Client: The target is a beta-lactamase domain protein from Acidobacteriota.

Target sequence: MGTVDVYLTTHHGKKTSSSPQMVWALHPKVAIMNNGPTTGGSVEAWTTVHNSPGLLDLWQLHKALLNDKSHNSGESYIANLDEHCEGSWIKLTAAQDGSFTVENSRTGYSKSYKK

Starting nanobody: QVQLVESGGGLVQAGGSLRLSCAASGRTSSINDIGWFRQAPGKEREIVGAIDWRDGITYYADSVRGRVTISRDYAQNTVYLQMNSLKPEDTAVYYCAAWVIDFYSSGNYLTLKNYWGQGTQVTVSS

A model of the two together, with the target as the first chain:
């Protein structure tokens, strides 16, 4: 199994689909959690992804409303904060040199990563 | 294109029980999850609990843990909120909401859409 630069969570970041053995073997540089506000992104799943060896950043489609502050990423990495939200997106852009950029449409915050 | 309609609200005595329904229609196969929220007068809206549309796993806020149960009838595309041991502080408008999460490979977007019902009033008298 090879490593990956970006890990998009399976099953919206649910605890049953994000086993440490699978996620940590991928050794991702960046993770994107495709969670909603109410399910996915559980403390267990969030923590498993957050603790991936070598991970630089964890982006979230939505704030996990049932998690406390310590189990959500910083707000610049979160596309949607409130349960009644504008539906902000996360975009992944890859360049020819293998670098990539992740962007949060709510604030326009983006961050670039080297291959 | 998901529509949600809540029903089952009303007046109930403290200590009583009530079951709310959230009927979903439209492209219901696209739903990721359905959550129940409530808003009491003068207070901010808060989550009550949620159900994952595909695997049926439920989640509850601490404020209602042990007193509410969420279930789903797949055939009728309806989610239920069973509330027991009701207290006056449970008085609120209750809303259901649904989220659809999609990834579009053209442009590499991860997107989210939310849909809300109009709400149903629950009043718990002492």
């Amino acid at each position: 199994m090879g490593t990956v630069d970006v890990y998009l969570t399976t099953h919206h970041g649910k605890k049953t689909s994000s086993s440490p053995q699978m996620v940590w073997a991928l050794h991702p540089k960046v993770a994107i959690m495709n969670n909603g506000p109410t399910t996915g992104g559980s403390v267990e799943a969030w923590t498993t992804v957050h603790n991936s060896p070598g991970l630089l950043d964890l982006w979230q489609l939505h704030k996990a409303l049932l998690n406390d502050k310590s189990h959500n990423s910083g707000e610049s990495y979160i596309a949607n904060l409130d349960e009644h939200c504008e539906g902000s997106w996360i975009k992944l852009t890859a360049a020819q040199d293998g670098s990539f950029t992740v962007e949060n449409s709510r604030t326009g915050y983006s961050k670039s990563y080297k291959k | 294109q998901v529509q949600l309609v809540e029903s089952g609200g009303g007046l109930v005595q403290a200590g009583g029980s009530l079951r709310l329904s959230c009927a979903a229609s439209g492209r219901t196969s696209s739903i990721n999850d359905i959550g129940w929220f409530r808003q009491a007068p003068g207070k901010e809206r808060e989550i009550v609990g949620a159900i994952d549309w595909r695997d049926g796993i439920t989640y509850y806020a601490d404020s209602v843990r042990g007193r509410v149960t969420i279930s789903r009838d797949y055939a009728q595309n309806t989610v239920y909120l069973q509330m027991n041991s009701l207290k006056p502080e449970d008085t609120a408008v209750y809303y259901c909401a649904a989220w659809v999460i999609d990834f579009y490979s053209s442009g590499n977007y991860l997107t989210l859409k939310n849909y809300w019902g109009q709400g149903t009033q629950v009043t718990v008298s002492s």

Consultant: All structures and binding effects here are computed, and only experiments could confirm them.

Client: What does Arg54Ser + Lys113Arg do? The binder's Arg54, numbered sequentially, sits in CDR2 near the like-charged target Lys14, while Lys113 in CDR3 has no stable contact.

Consultant: The prediction is essentially unchanged, so the starting design stays. Ser54 only grazes Lys14, and Arg113 finds no steady partner. Removing the like charge brings no evident benefit in this pairing.

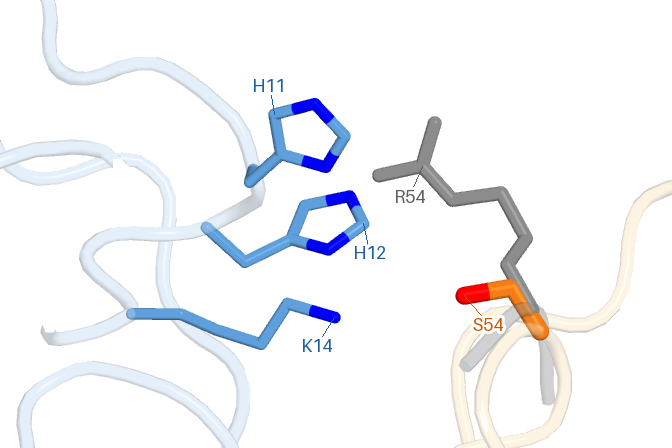
Arg54Ser near target His12 and Lys14, with the old side chain gray, the new one orange and target residues blue. The close-ups each come from a single predicted structure, whose polar contacts are dashed; some don't hold up in repeat predictions, and the text doesn't count them.

Client: And Asp33Glu + Gly107Glu + Asn108Leu? Asp33 in CDR1 hydrogen-bonds to target Thr38 and Thr39. In CDR3, Gly107 brushes target Lys91 and Leu92, and Asn108 bonds to Leu92's backbone.

Consultant: This mutant comes out ahead in the prediction and becomes the best design so far. Glu33 bonds to both threonine backbones and rests against target Gly36. Glu107 remains peripheral, and Leu108 keeps the backbone pairing with Leu92. Glutamate's longer reach may suit that target loop, though no substitution is isolated.

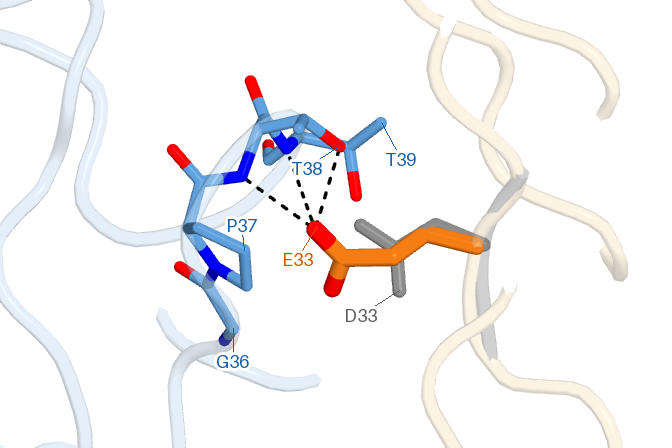
Asp33Glu beside target Gly36, Thr38 and Thr39.

Client: Building on those three, what about Ile57Pro + Phe103Leu? Ile57 in CDR2 has no lasting contact, and Phe103 in CDR3 lies against target Leu8.

Consultant: It is a large predicted loss. Leu103 still meets Leu8 and Pro57 stays unengaged, but other contacts with target Thr38 and Thr39 disappear. Proline may distort CDR2, or leucine may fill its space less well.

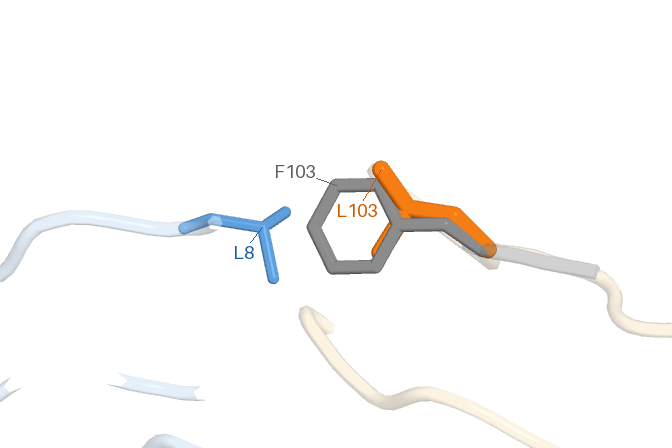
Phe103Leu beside target Leu8.

Client: How does Ile101Val + Leu108Arg fare? Ile101 in CDR3 touches target His12, Asn35 and Leu61, and Leu108 pairs with target Leu92.

Consultant: It comes out far behind in the prediction. Arg108 preserves the pairing, but Val101 reaches only Leu61. The shorter side chain plausibly leaves a gap, although arginine could contribute.

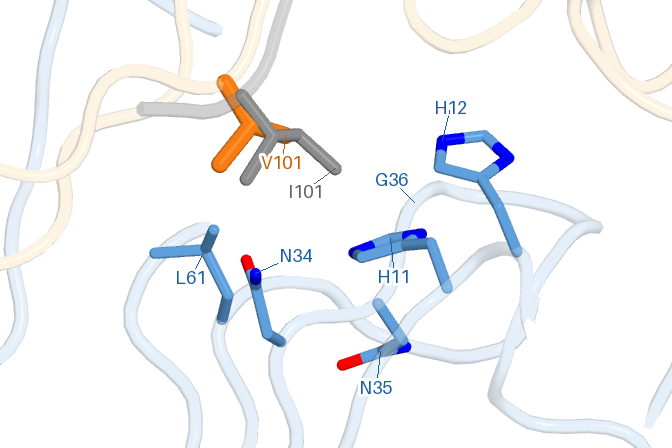
Ile101Val among target His12, Asn35 and Leu61.

Client: What about Glu33Gln + Leu110Gly? Glu33 bonds to target Thr38 and Thr39. Leu110 in CDR3 nestles against target Asn34 and Leu61 and pairs with Ile90's backbone.

Consultant: The predicted loss is large, and no reliable binding arrangement emerges. Glycine removes a hydrophobic side chain and glutamine removes a charge, so either could be responsible.

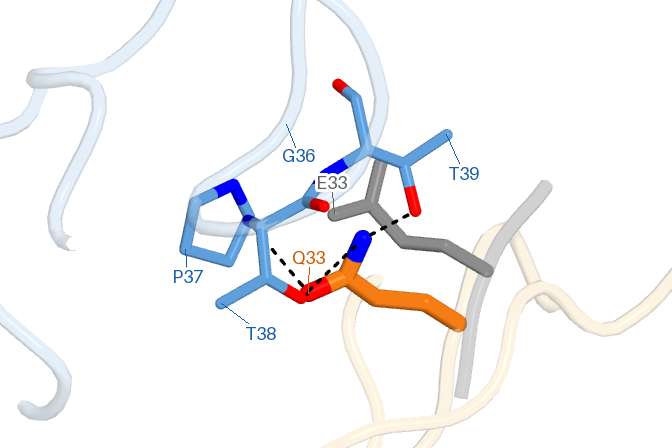
Glu33Gln beside target Thr38 and Thr39.

Client: And Glu33Met + Phe103Val + Leu108Val? The existing residues meet the target's Thr38 loop, Leu8 and Leu92, respectively.

Consultant: This falls far behind in the prediction, and the binder cannot be placed with confidence. Methionine cannot reproduce glutamate's hydrogen bonds, a possible cause, but the valines may matter too.

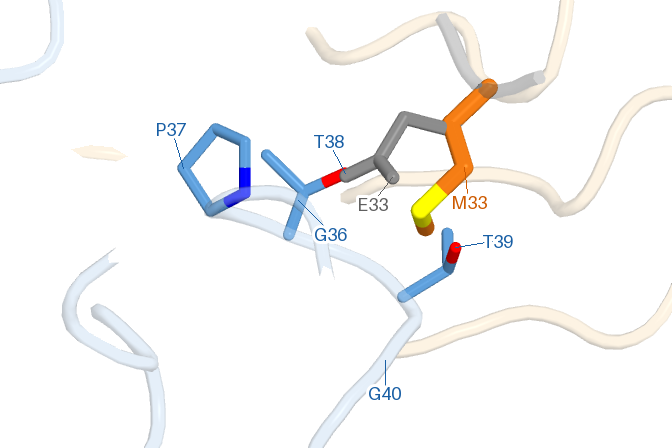
Glu33Met laid onto the earlier design's pose, near target Thr38 and Thr39.

Client: What happens with Asn32Leu + Thr111Tyr? Asn32 in CDR1 hydrogen-bonds to target His12, and Thr111 in CDR3 skims target Leu61 and Trp89.

Consultant: A large predicted loss follows. Leu32 gives up His12 for target Thr39, while Tyr111 lies against target Gly87 and Trp89. The added packing may not repay the lost polar bond.

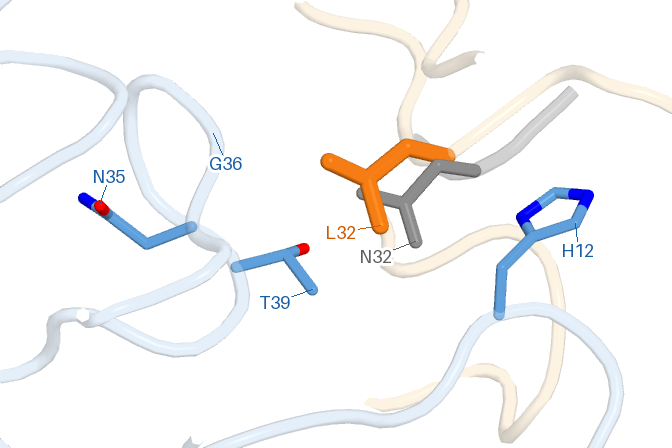
Asn32Leu near target His12 and Thr39.

Client: Consider Asp52Glu + Asp55Phe + Leu110Tyr. In CDR2, Asp52 forms a salt bridge with target Lys14, which Asp55 only grazes. Leu110 contacts target Asn34, Leu61 and Ile90.

Consultant: The prediction puts it far behind. Glu52 and Phe55 both lose Lys14, while Tyr110 keeps leucine's partners. Disturbed CDR2 contacts or tyrosine's bulk could explain it.

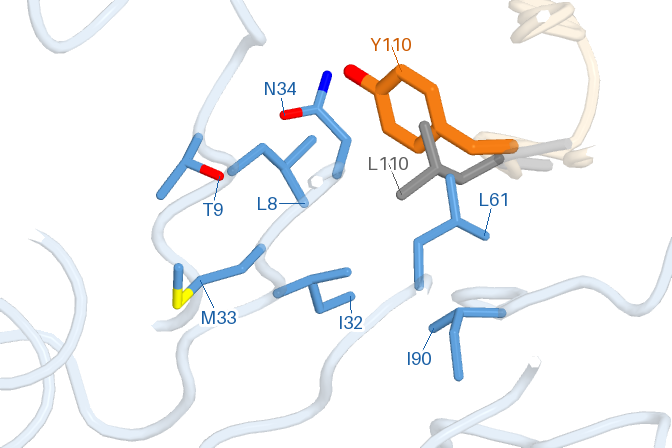
Leu110Tyr among target Asn34, Leu61 and Ile90.

Client: And Asn32Ser + Gly35Tyr + Ala50Ser? Asn32 bonds to target His12. Gly35 in CDR1 scarcely reaches target Thr38, and Ala50 in CDR2 sits against it.

Consultant: This brings a large predicted loss. The binder shifts, both serines make little contact, and Tyr35 bonds to target Thr39. The binder's Glu33 trades Thr38 for His12. A ring replacing glycine probably crowds the threonine loop.

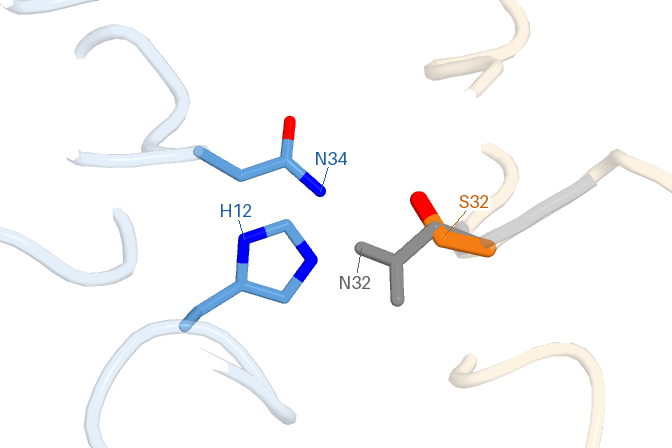
Asn32Ser near target His12 and Asn34, with the old binder laid onto the new pose.

Client: What about Trp99Tyr + Tyr109Ile, both in CDR3? Trp99 touches target Pro37, Thr38 and Glu83. Tyr109 lies against target Trp89 and Lys91, hydrogen-bonding to the lysine.

Consultant: A predicted gain makes this the best design so far. Tyr99 keeps Pro37 and bonds to Glu83's backbone, while Ile109 retains the packing without the hydrogen bond. The binder's Arg45 also regains a salt bridge with Glu83. A smaller ring bearing a hydroxyl may fit better at 99, though the credit cannot be divided.

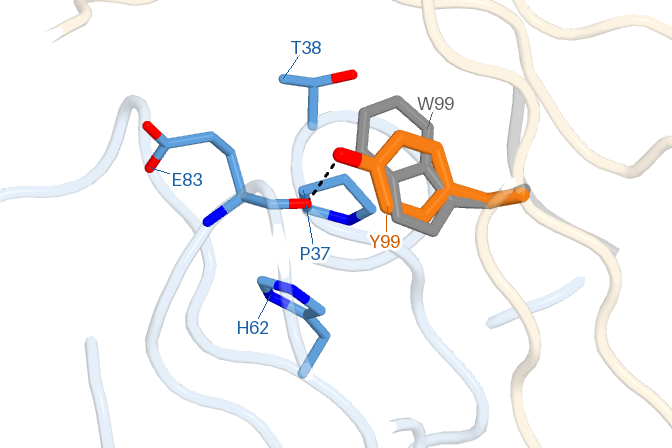
Trp99Tyr near target Pro37, Thr38 and Glu83.

Client: With both carried forward, how does Leu108Ile + Asn114Phe do? Leu108 pairs with target Leu92, and Asn114 in CDR3 bonds to the backbone of target Cys85.

Consultant: It lands far behind in the prediction, without a trustworthy model of the complex. Phenylalanine adds bulk and cannot make asparagine's side-chain bond, so it is the likelier culprit.

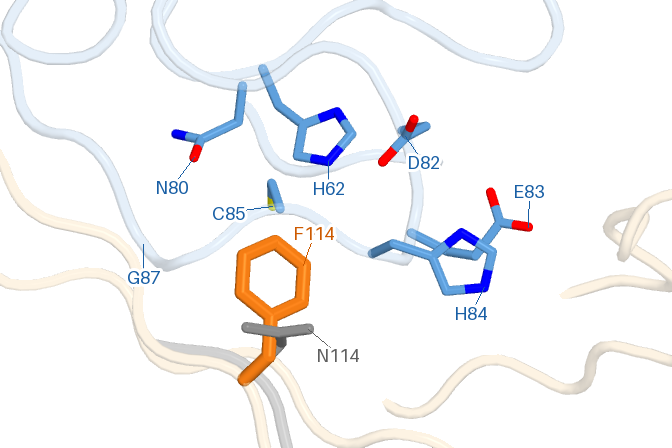
Asn114Phe near target His84 and Cys85.

Client: And Leu108Thr + Ile109Val? Leu108 meets target Leu92, and Ile109 meets target Trp89 and Lys91.

Consultant: The prediction is about level, so neither is kept. Those contacts persist, and Thr108 adds a bond to Leu92's backbone. This stretch may depend mainly on backbone pairing.

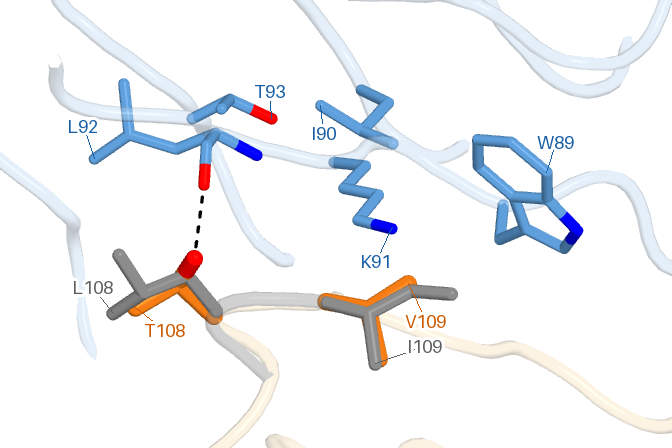
Leu108Thr + Ile109Val along target Trp89, Lys91 and Leu92.

Client: What does Thr111Lys + Asn114Met do? Thr111 brushes target Leu61 and Trp89, and Asn114 bonds to target Cys85.

Consultant: It produces a large predicted loss. Lys111 rests on Trp89, and Met114 touches target His84 and Cys85 without the hydrogen bond. The binder's Arg45 loses its salt bridge too. Packing seems a poor replacement for these polar contacts, though lysine may share the blame.

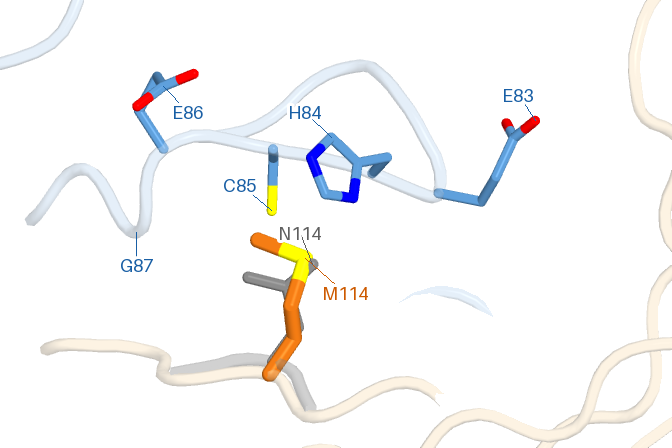
Asn114Met beside target His84 and Cys85.

Client: How about Asp52Asn + Tyr99Gln + Ile109Leu? Asp52 bridges to target Lys14, Tyr99 meets target Pro37 and Glu83, and Ile109 touches target Trp89 and Lys91.

Consultant: This mutant comes out far behind in the prediction, with no dependable placement to read contacts from. Losing the ring against Pro37 is one possible cause.

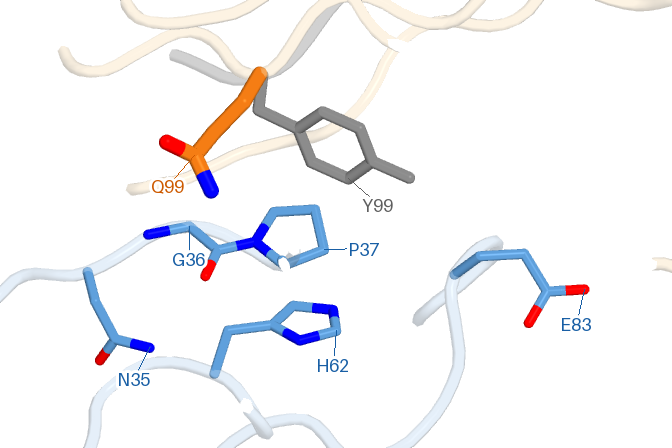
Tyr99Gln laid onto the earlier design's pose, near target Pro37 and Glu83.

Client: And Asp52Asn + Leu108Ala + Ile109Val? Their present target partners include Lys14, Leu92 and Trp89, respectively.

Consultant: It is roughly a predicted tie, and the best design so far stands. Asn52 loses the salt bridge but still touches target Thr39, while Ala108 and Val109 retain their partners. The bridge therefore looks dispensable, pointing to Gln99 or Leu109 in the previous mutant.

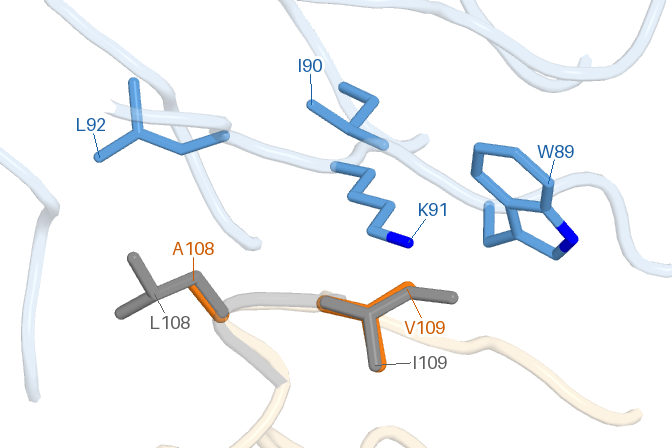
Leu108Ala + Ile109Val along target Trp89, Lys91 and Leu92.

Client: What about Ile51Leu + Tyr99Arg + Leu110Tyr? Ile51 in CDR2 grazes target Thr39, Tyr99 meets target Pro37 and Glu83, and Leu110 sits against target Asn34 and Leu61.

Consultant: The predicted loss is large. Leu51 has no steady partner, Arg99 swaps the Glu83 bond for a salt bridge with target Asp82, and Tyr110 additionally reaches target Leu8 and Ile32. The binder's Glu33, Arg45 and Ile101 each lose a contact, suggesting that the new side chains unsettle the surrounding fit.

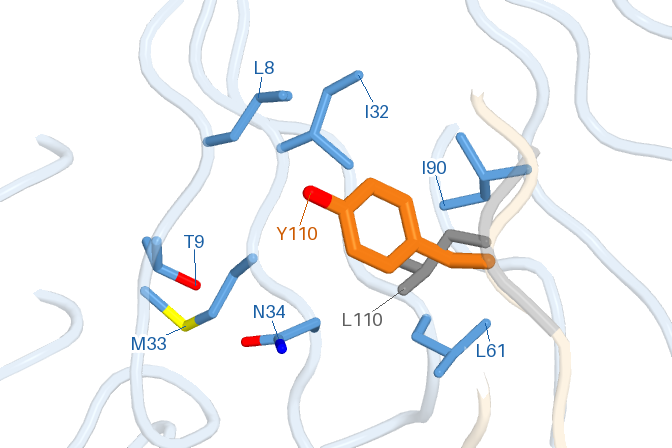
Leu110Tyr among target Leu8, Ile32, Asn34 and Leu61.

Client: And Tyr99Asn + Leu110Glu? Again, Tyr99 lies on target Pro37, and Leu110 on target Asn34 and Leu61.

Consultant: It trails far behind in the prediction, and its binding geometry is uncertain. Asparagine removes the ring, and glutamate would put a charge in largely hydrophobic surroundings. Both are plausibly costly.

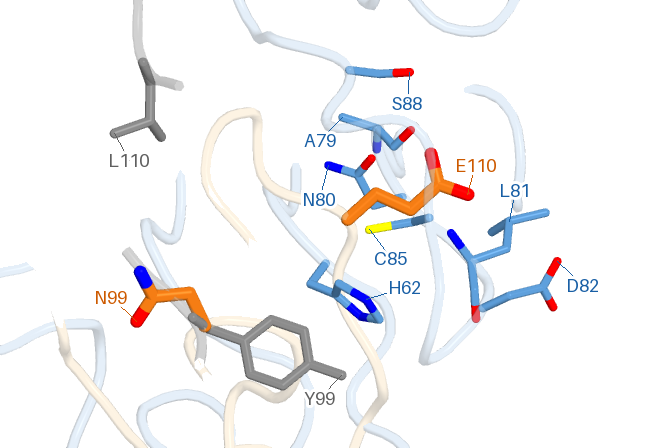
Tyr99Asn + Leu110Glu laid onto the earlier design's pose, with target His62, Asn80 and Cys85.

Client: Which design is best overall?

Consultant: The one carrying Asp33Glu + Trp99Tyr + Gly107Glu + Asn108Leu + Tyr109Ile comes out far ahead of the start in the prediction, with a confidently modelled interface.

Its sequence: QVQLVESGGGLVQAGGSLRLSCAASGRTSSINEIGWFRQAPGKEREIVGAIDWRDGITYYADSVRGRVTISRDYAQNTVYLQMNSLKPEDTAVYYCAAYVIDFYSSELILTLKNYWGQGTQVTVSS

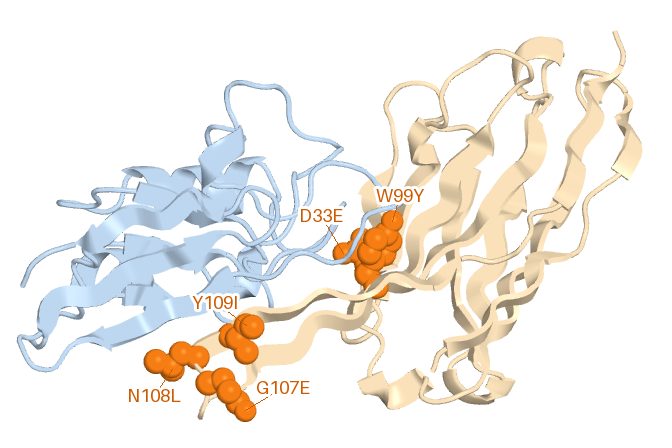
The final complex, with the target pale blue, the binder pale orange and side chains that differ from the start as orange spheres.

Client: What does this target want from a binder?

Consultant: Every mutant combines substitutions, so single-position preferences are inferences. The predictions favor glutamate at 33 to bond with target Thr38 and Thr39, and an aromatic at 99, preferably tyrosine, against target Pro37. They favor aliphatic Ile101 and Leu110 around target Leu61, with hydrogen-bonding Asn32 and Asn114 facing target His12 and Cys85. Framework Phe37, Arg45 and Trp116 gather around target Glu83.

Binder positions 108 and 110 pair through their backbones with target Leu92 and Ile90. Leucine, threonine or alanine can serve at 108, and isoleucine or valine at 109, while the charges at 52 and 54 appear optional. The predictions disfavor mutants that put bulk at 35 or proline at 57, shorten 101 or 103, remove the ring at 99, replace Leu110, or exchange the hydrogen bonds at 32, 33 and 114 for hydrophobic side chains.